# Recognition of the copper-sensing repressor CsoR by a minibinder

The target is the copper-sensing transcriptional repressor CsoR from Bacillota.

Target sequence: MSNEKVLLRLKTARGQIDAVIKMIEDGRYCIDISNQLLAIQSLIKNANNEVLSNHLNNCVKNAVNEHDADQKIDEVIKLLSKL

Starting binder sequence: HNSPPLSREEMREERERVARAINEKFQANLEAAQAAKGSGEPLSVEERRRAFINASVDVLMNGGFDQRAFLSAFRPAARRFVDEQAALLQ

A model of the two together, with the target as the first chain:
């Protein structure tokens, strides 16, 4: 469900990376290049936040619906500790 | 260049700050979701869960807190949230 949104953000970022490469090859002004890089950075950050939020949402949903909430929360903690 | 580990007292204080940050963002997210939904219809279990998760991820990724302090504060916050949602489903 939300994986399509993550993929769209990443495909957009890939296109913008290609555009920045062309800007550099064309000798575009450095501030314009920097602004485009910041936009790409924001897309990647938002994609990462979406990946984490979707995964944690599913994990916590399962913890609510099952009798082993402590175990499920421990699994979430273990996942987050790897970041 | 790594920062030194927090002392026990610093860790306790950091955990308390994380707990407040999660709760404040959670409440703000609930208010925003309710406003977007309009009056008269309560938020669903799923909408409430998303509000909590988004608040927690925001604090984790953008709060600048020590990660161990975050996890220590997140566990009891998540347990309370899970217990409250389970009670609503009964």
């Amino acid at each position: 469900m939300s994986n399509e949104k993550v993929l769209l953000r990443l495909k957009t970022a890939r296109g913008q990376i290609d555009a920045v490469i062309k800007m550099i090859e064309d000798g575009r002004y450095c501030i314009d290049i920097s602004n485009q890089l910041l936009a790409i950075q924001s897309l990647i950050k938002n994609a990462n936040n979406e990946v984490l939020s979707n995964h944690l949402n599913n994990c916590v949903k399962n913890a609510v619906n099952e009798h082993d909430a402590d175990q499920k929360i421990d699994e979430v903690i273990k996942l987050l500790s790897k970041l | 260049h790594n920062s030194p580990p927090l002392s026990r007292e610093e860790m306790r204080e950091e955990r308390e700050r994380v707990a407040r940050a999660i709760n404040e963002k959670f409440q703000a997210n609930l208010e925003a979701a309710q406003a977007a939904k309009g009056s008269g219809e309560p938020l669903s279990v799923e909408e409430r869960r998303r509000a909590f998760i988004n608040a927690s991820v925001d604090v984790l990724m953008n709060g600048g807190f020590d990660q161990r302090a975050f996890l220590s504060a997140f566990r009891p916050a998540a347990r309370r949230f899970v217990d409250e949602q389970a009670a609503l489903l009964q």

All structures and changes in binding described here are computed predictions, and none has been confirmed by measurement.

## 1. Gln85Val

Gln85, in the binder's third helix, rests against target Val64. The expectation is that Gln85Val weakens binding. Valine keeps that contact, and binder Leu71 gains one with target Ile77, so the contacts do not explain the decline. One possibility is that a β-branched residue suits the helix less well than glutamine.

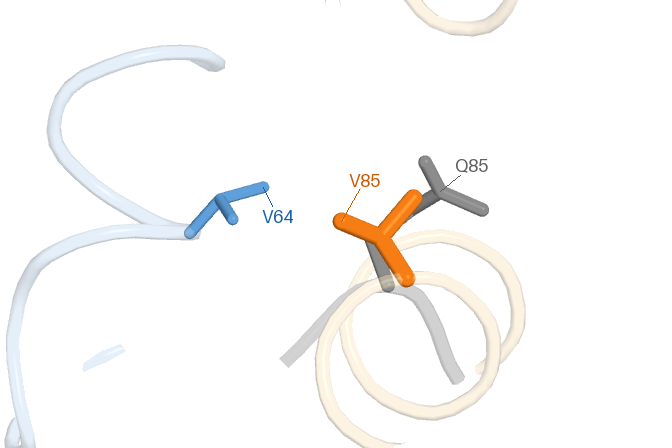
Gln85Val beside target Val64, with the old side chain in gray, the new one in orange and the target in blue. Here and below, any dashes link polar atoms that lie close in one sampled model; the text counts only contacts that most of the models share.

## 2. Gln85Asn

This variant shortens the same glutamine, the neighbor of target Val64, by one methylene. Gln85Asn is predicted to impair binding. Asparagine makes no steady contact with the target, probably for lack of reach. Binder Gln67 gains a hydrogen bond to the backbone of target Ser81, but binder Arg49 and Arg50 lose their packing on target Asn57, and Arg50 its hydrogen bond to target Asn54.

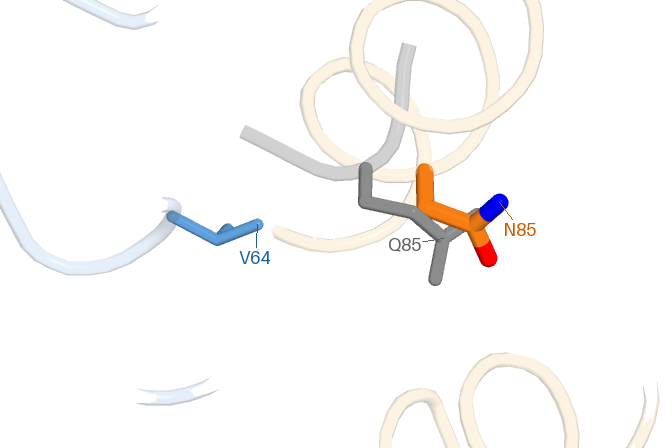
Gln85Asn and target Val64.

## 3. Val57Ala + Leu71Val + Arg75Ser + Gln85Arg

In the incumbent, still the starting design, Val57 of the second helix touches target Ser53. In the third helix, Leu71 lies on target Leu80 and Ser81, Arg75 pairs with target Asp74 and covers Ile77, and Gln85 meets target Val64.

Predicted binding moves sharply downward. No reliable pose emerges, so the new contacts are unknown. Trimming two hydrophobic side chains while removing a salt bridge is a plausible cause, but no single substitution can be blamed.

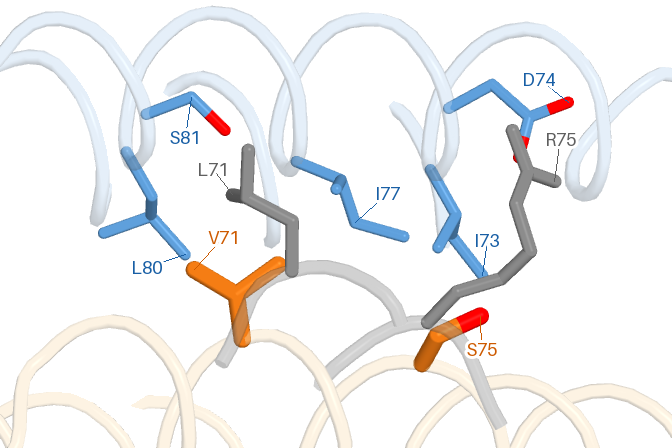
Leu71Val and Arg75Ser with target Ile73, Asp74, Ile77, Leu80 and Ser81.

## 4. Met61Asn + Val82Leu + Ala86Glu + Leu89Ile

Binder Met61, in the second helix, packs against target Leu52. In the third helix, Val82 meets target Ala63 and Val64, Ala86 grazes Val64, and Leu89 brushes Val64 and Asn65.

With these substitutions, the design becomes a weaker binder in the model. Its placement is too uncertain for contacts to be read. Polar groups at 61 and 86 may suit their hydrophobic neighbors poorly, though the four effects cannot be separated.

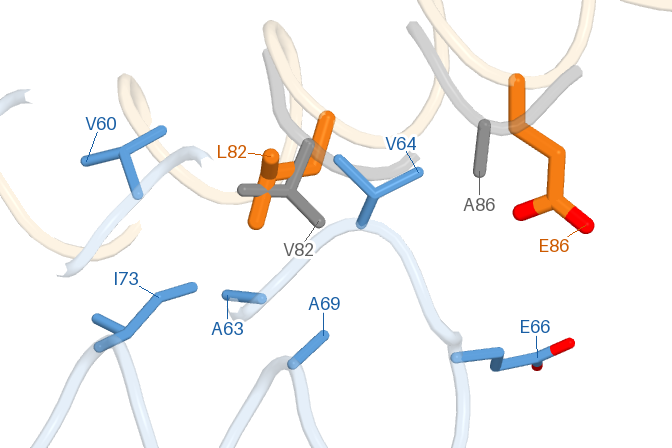
Val82Leu and Ala86Glu near target Val60, Ala63, Val64, Glu66, Ala69 and Ile73.

## 5. Leu71Lys

Binder Leu71 lies against Leu80 and Ser81, near the target's C-terminus. Should it become lysine, recognition is expected to deteriorate. Lys71 touches Ser81 and hydrogen-bonds to it but leaves Leu80, and binder Gln67 loses its hydrogen bond to the Leu80 backbone. The new polar contact apparently fails to repay the loss of leucine-on-leucine packing.

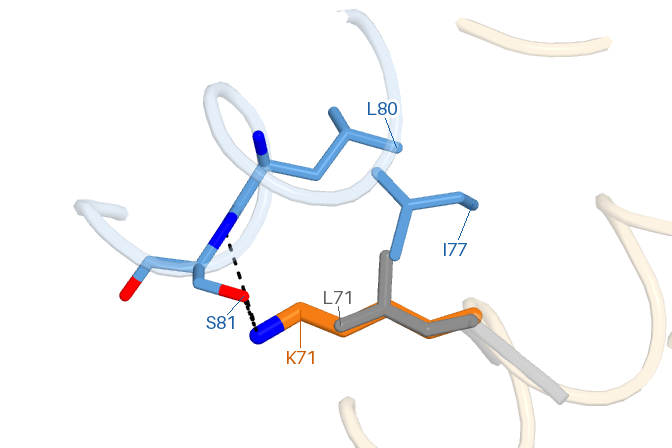
Leu71Lys with target Ile77, Leu80 and Ser81.

## 6. Asn54Asp

The binder's Asn54, in the second helix, only skims target Ser53. The calculations suggest that Asn54Asp strengthens binding, and this variant becomes the incumbent.

Aspartate skims Ser53 just as lightly. The gains lie elsewhere: binder Arg50 forms a salt bridge with target Glu50, and binder Leu71 reaches target Ile77. The benefit therefore seems indirect, perhaps because the carboxylate helps orient Arg50, one helical turn away.

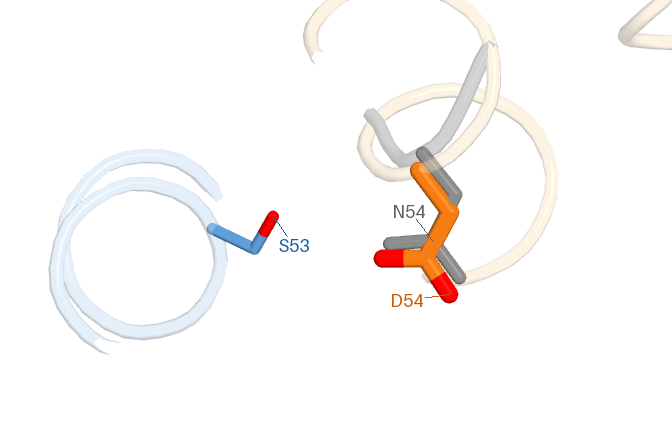
Asn54Asp beside target Ser53.

## 7. Arg49Thr

Arg49, in the binder's second helix, hydrogen-bonds to the side chain and backbone of target Asn57. It also lies along target Asn57, Val60 and Lys61, close to the lysine's positive charge. Arg49Thr merits attention for a predicted improvement in binding, and it is carried forward.

The pose shifts. Thr49 nestles against target Ser53, Leu56 and Asn57, keeping a hydrogen bond to the last. Binder Arg50 trades its hydrogen bond with target Asn54 for bonds to Asn46 and Ser53 and packs on Asn49, while binder Ile53 leaves target Asn57 and Val60. The small, neutral side chain probably relieves charge repulsion and lets the helix settle differently.

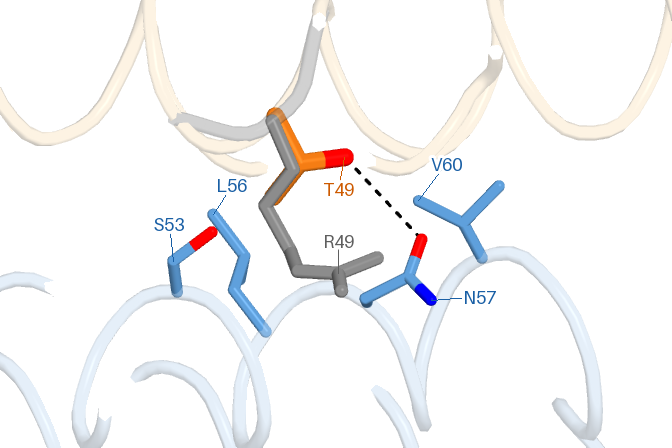
Arg49Thr with target Ser53, Leu56, Asn57 and Val60, the old binder superimposed on the new pose.

## 8. Ala19Val

Ala19 belongs to the binder's first helix and has no lasting contact with the target. For Ala19Val, computed binding moves in neither direction to any clear degree, and the incumbent stands. Valine also stays clear of the target, which presumably explains why the added bulk matters so little.

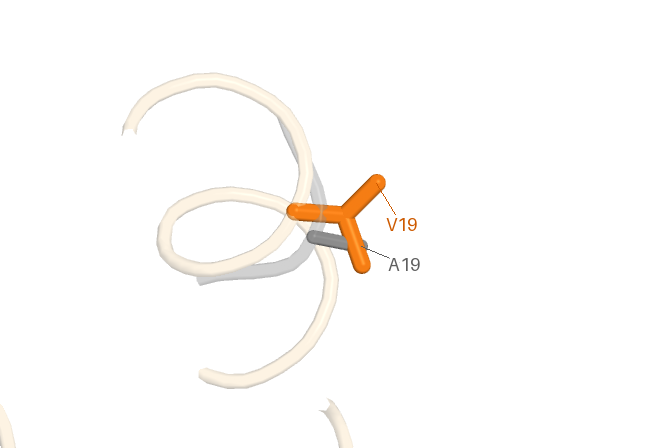
Ala19Val, with no target residue near enough to be drawn.

## 9. Glu46Ser + Leu60His + Phe74Arg + Arg79Lys

In the binder's second helix, Glu46 forms a salt bridge with target Lys61, and Leu60 touches target Leu80 and Leu83. In the third, Phe74 covers target Val76, Ile77 and Leu80, while Arg79 lies on target Glu66 and Ile73 and pairs with Asp70.

These replacements yield a far weaker predicted binder, with no dependable pose. Placing arginine against a hydrophobic patch is a likely liability, as is removing the partner of Lys61, but neither change is tested alone.

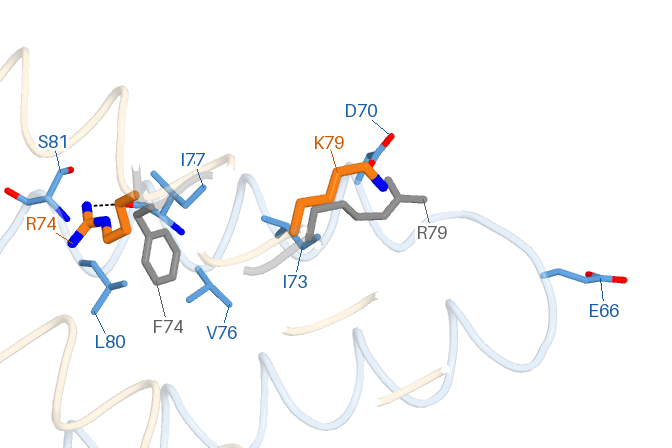
Phe74Arg and Arg79Lys with target Glu66, Asp70, Ile73, Val76, Ile77 and Leu80.

## 10. Arg79Trp

Binder Arg79 combines a salt bridge to target Asp70 with packing on Glu66 and Ile73. If tryptophan takes its place, recognition is predicted to continue much as before, so the incumbent keeps arginine.

The indole spreads over target Glu66, Ala69, Asp70 and Ile73 and hydrogen-bonds to Asp70, while binder Arg75 takes over the salt bridge. Broader packing and a substitute charge partner seem to compensate for the loss.

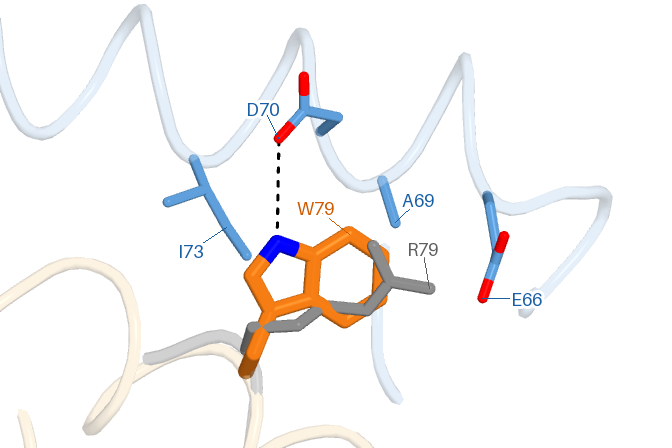
Arg79Trp with target Glu66, Ala69, Asp70 and Ile73.

## 11. Gln85Trp

In the shifted pose, binder Gln85 rests on target Val60. The forecast is that Gln85Trp weakens binding. Tryptophan finds no partner beyond Val60, and binder Phe81 moves from target Leu56 to Val60. The large ring may disturb neighboring packing. Since valine and asparagine also fared worse in the earlier pose, glutamine's slender, flexible shape may matter more than size or hydrophobicity alone.

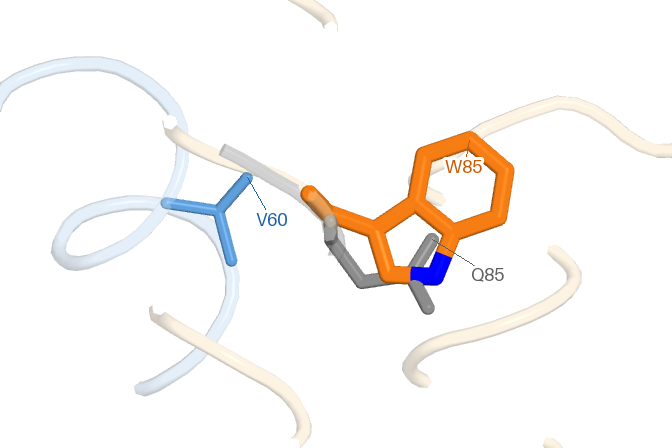
Gln85Trp against target Val60.

## 12. Ile22Val + Ala28Gln + Leu60Lys + Phe74Trp

Ile22 and Ala28, in the binder's first helix, make no steady target contact. Binder Leu60 touches target Leu80 and Leu83, and binder Phe74 sits on target Val76, Ile77 and Leu80. The combination is notable for improving modelled binding, and all four substitutions enter the incumbent.

Trp74 keeps the old ring's partners and extends to target Ile73. Lys60 exchanges hydrophobic packing for a hydrogen bond to the backbone of target Leu80. Binder Val57 gains contact with target Leu83, and binder Gln67 with target Ser81, while binder Val22 and Gln28 remain off the interface. A better fit along the target's last helix is a reasonable explanation, but the credit belongs to the group.

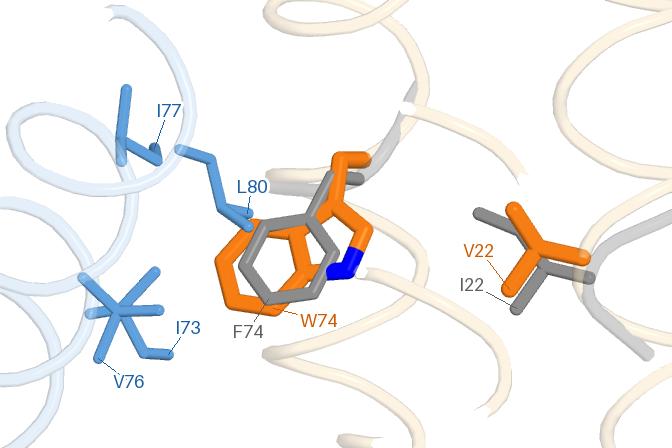
Phe74Trp and Ile22Val, shown with target Ile73, Val76, Ile77 and Leu80.

## 13. Trp74Tyr

Binder Trp74 spans target Ile73, Val76, Ile77 and Leu80. Trp74Tyr gives no clear upward or downward shift in predicted binding, and tryptophan stays.

Tyrosine holds only Ile77 and Leu80. Binder Lys60 and Leu71 lose their respective hydrogen bond and packing with target Leu80, while binder Val82 picks up target Ile73. An aromatic ring over Ile77 and Leu80 may be sufficient, which cautions against crediting the previous gain to tryptophan alone.

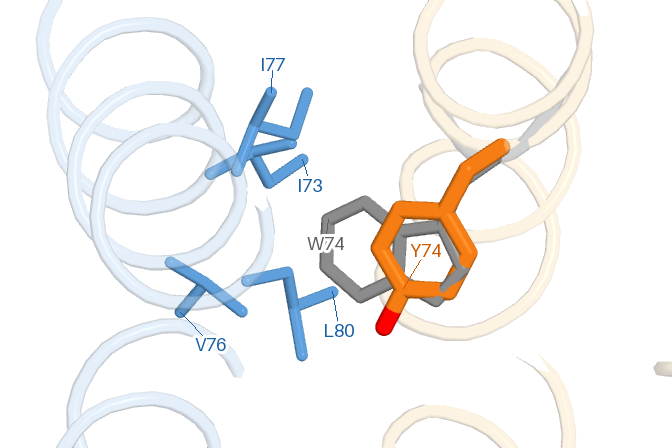
Trp74Tyr over target Ile73, Val76, Ile77 and Leu80.

## 14. Val57Ala

Binder Val57 now sits between target Asn49 and Leu83. Putting alanine here gives a weaker binder by prediction. Ala57 merely brushes target Asn49, Leu80 and Leu83, although binder Lys60 gains contact with target Ser81. Removing valine's methyl groups probably leaves a gap where two target helices meet the binder.

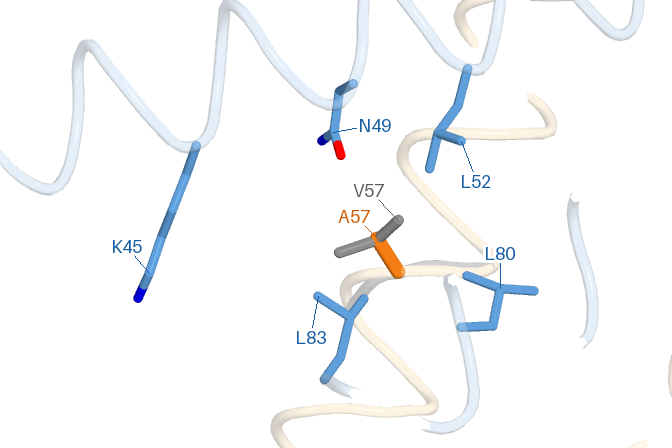
Val57Ala among target Lys45, Asn49, Leu52, Leu80 and Leu83.

## 15. Ala86Lys

Ala86, late in the binder's third helix, is in only glancing contact with target Val60. Should lysine replace it, recognition is expected to remain about the same, and the incumbent is retained.

Lys86 packs against Val60 and hydrogen-bonds to the backbone of target Ala63. However, binder Arg79 loses its packing on target Ile73, and binder Leu89 its packing on target Lys61. The gains and losses appear to cancel.

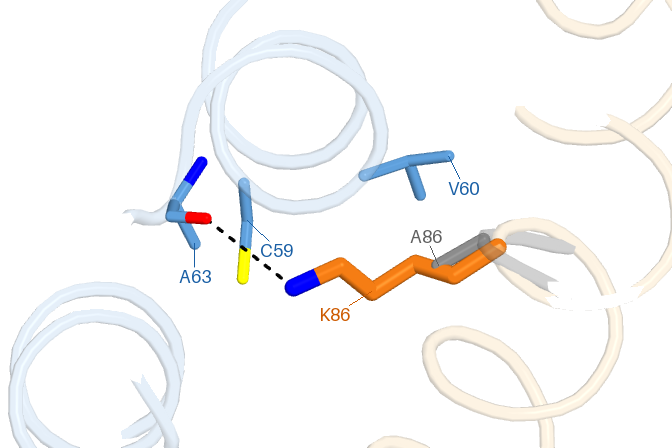
Ala86Lys near target Cys59, Val60 and Ala63.

## 16. Arg50His + Phe70Ile + Arg79Glu + Gln85Ala

Binder Arg50 pairs with target Glu50, hydrogen-bonds to Asn46 and, through backbone, to Ser53, and packs on Asn49 and Ser53, despite lying near target Arg9. Binder Phe70 grazes target Leu80, Arg79 pairs with target Asp70 and lies on Glu66 and Ile73, and Gln85 touches target Val60.

The model suggests that this set greatly weakens binding. His50 keeps only contact with Glu50 and Ser53, including a hydrogen bond to the former. Ile70 has no steady partner, Ala85 still touches Val60, and Glu79 puts a negative charge beside Asp70. Binder Glu46 also loses its salt bridge to target Lys61, and binder Gln67 and Leu71 lose packing. Disrupted charge pairing is a likely contributor, though the individual shares are unknown.

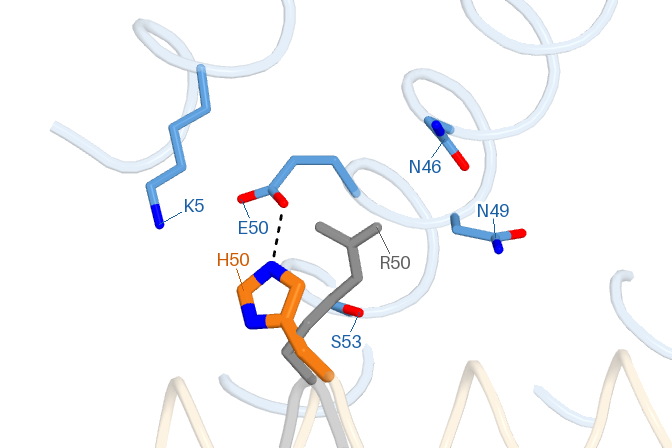
Arg50His with target Lys5, Asn46, Asn49, Glu50 and Ser53.

## 17. Asp54Glu

In the incumbent, binder Asp54 hydrogen-bonds to target Asn49. Asp54Glu is of interest because, though conservative, it is predicted to impair binding.

Glutamate loses the hydrogen bond and scarcely reaches Asn49. Binder Arg50 loses its bond to target Asn46 and its packing on Asn49 and Ser53, and comes near the like charge of target Lys5. Taken with the earlier gain over asparagine, this suggests that both the charge and the short reach of aspartate help position Arg50.

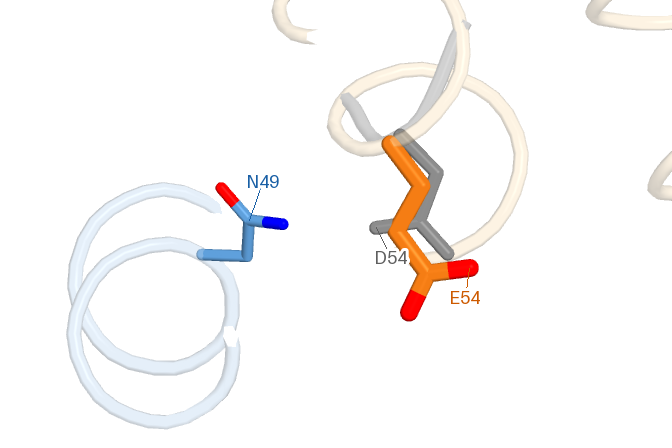
Asp54Glu beside target Asn49.

## 18. Arg50Glu + Phe52Leu + Ile53Val + Val57Leu

All four positions lie in the binder's second helix. Arg50 centers the polar network around target Asn46, Glu50 and Ser53. Phe52 touches target Leu56, Ile53 fits among target Asn49, Leu52, Ser53 and Leu56, and Val57 meets target Asn49 and Leu83.

The computed direction of binding is steeply downward. The binder's Glu50 only grazes target Asn57, Leu52 has no steady contact, Val53 keeps just target Ser53 and Leu56, and Leu57 makes only light contacts. Binder Lys60, Arg79 and Val82 also lose interactions. Charge reversal and poorer packing probably both contribute, but their effects cannot be separated.

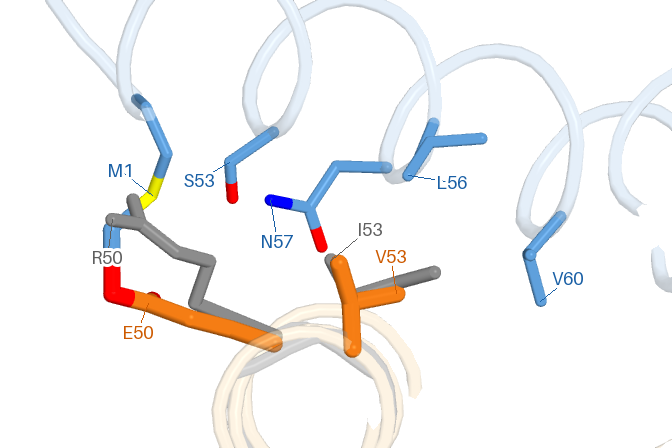
Ile53Val and Arg50Glu with target Met1, Ser53, Leu56, Asn57 and Val60, the old binder superimposed on the new pose.

## What the predictions favor for CsoR

The best design is variant 12, which carries Ile22Val + Ala28Gln + Arg49Thr + Asn54Asp + Leu60Lys + Phe74Trp. It is predicted to bind far better than the starting design, and its interface is modelled with confidence.

Final binder sequence: HNSPPLSREEMREERERVARAVNEKFQQNLEAAQAAKGSGEPLSVEERTRAFIDASVDVKMNGGFDQRAFLSAWRPAARRFVDEQAALLQ

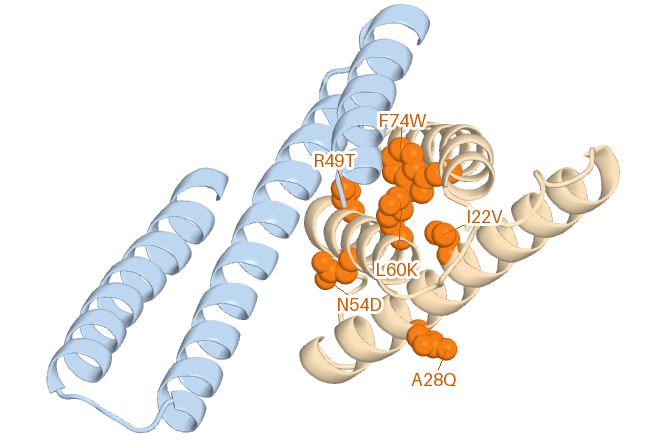
The final complex, with the target in pale blue, the binder in pale orange and the side chains that differ from the start as orange spheres.

The binder's second and third helices carry the interface. On the second, the predictions favor small, neutral threonine at 49 and short, acidic aspartate at 54, with Arg50 facing target Asn46 and Glu50. Val57 supplies useful bulk against target Asn49 and Leu83. Ile53 on target Leu52 and Leu56, Glu46 paired with target Lys61, and Lys60 at the target Leu80 backbone complete this face, although none is tested alone.

On the third helix, the predictions favor leucine at 71 and an aromatic ring at 74, tryptophan or tyrosine, over target Ile77 and Leu80. Arg75 and Arg79 meet target Asp74 and Asp70, with tryptophan tolerated at 79. Glutamine is preferred at 85, beside target Val60.

The changes to avoid, by prediction, are arginine at 49 near target Lys61, glutamate at 54, alanine at 57, lysine at 71, and valine, asparagine or tryptophan at 85. Acidic residues at 50 or 79 and arginine at 74 are also suspect, although the evidence against them comes only from combined substitutions.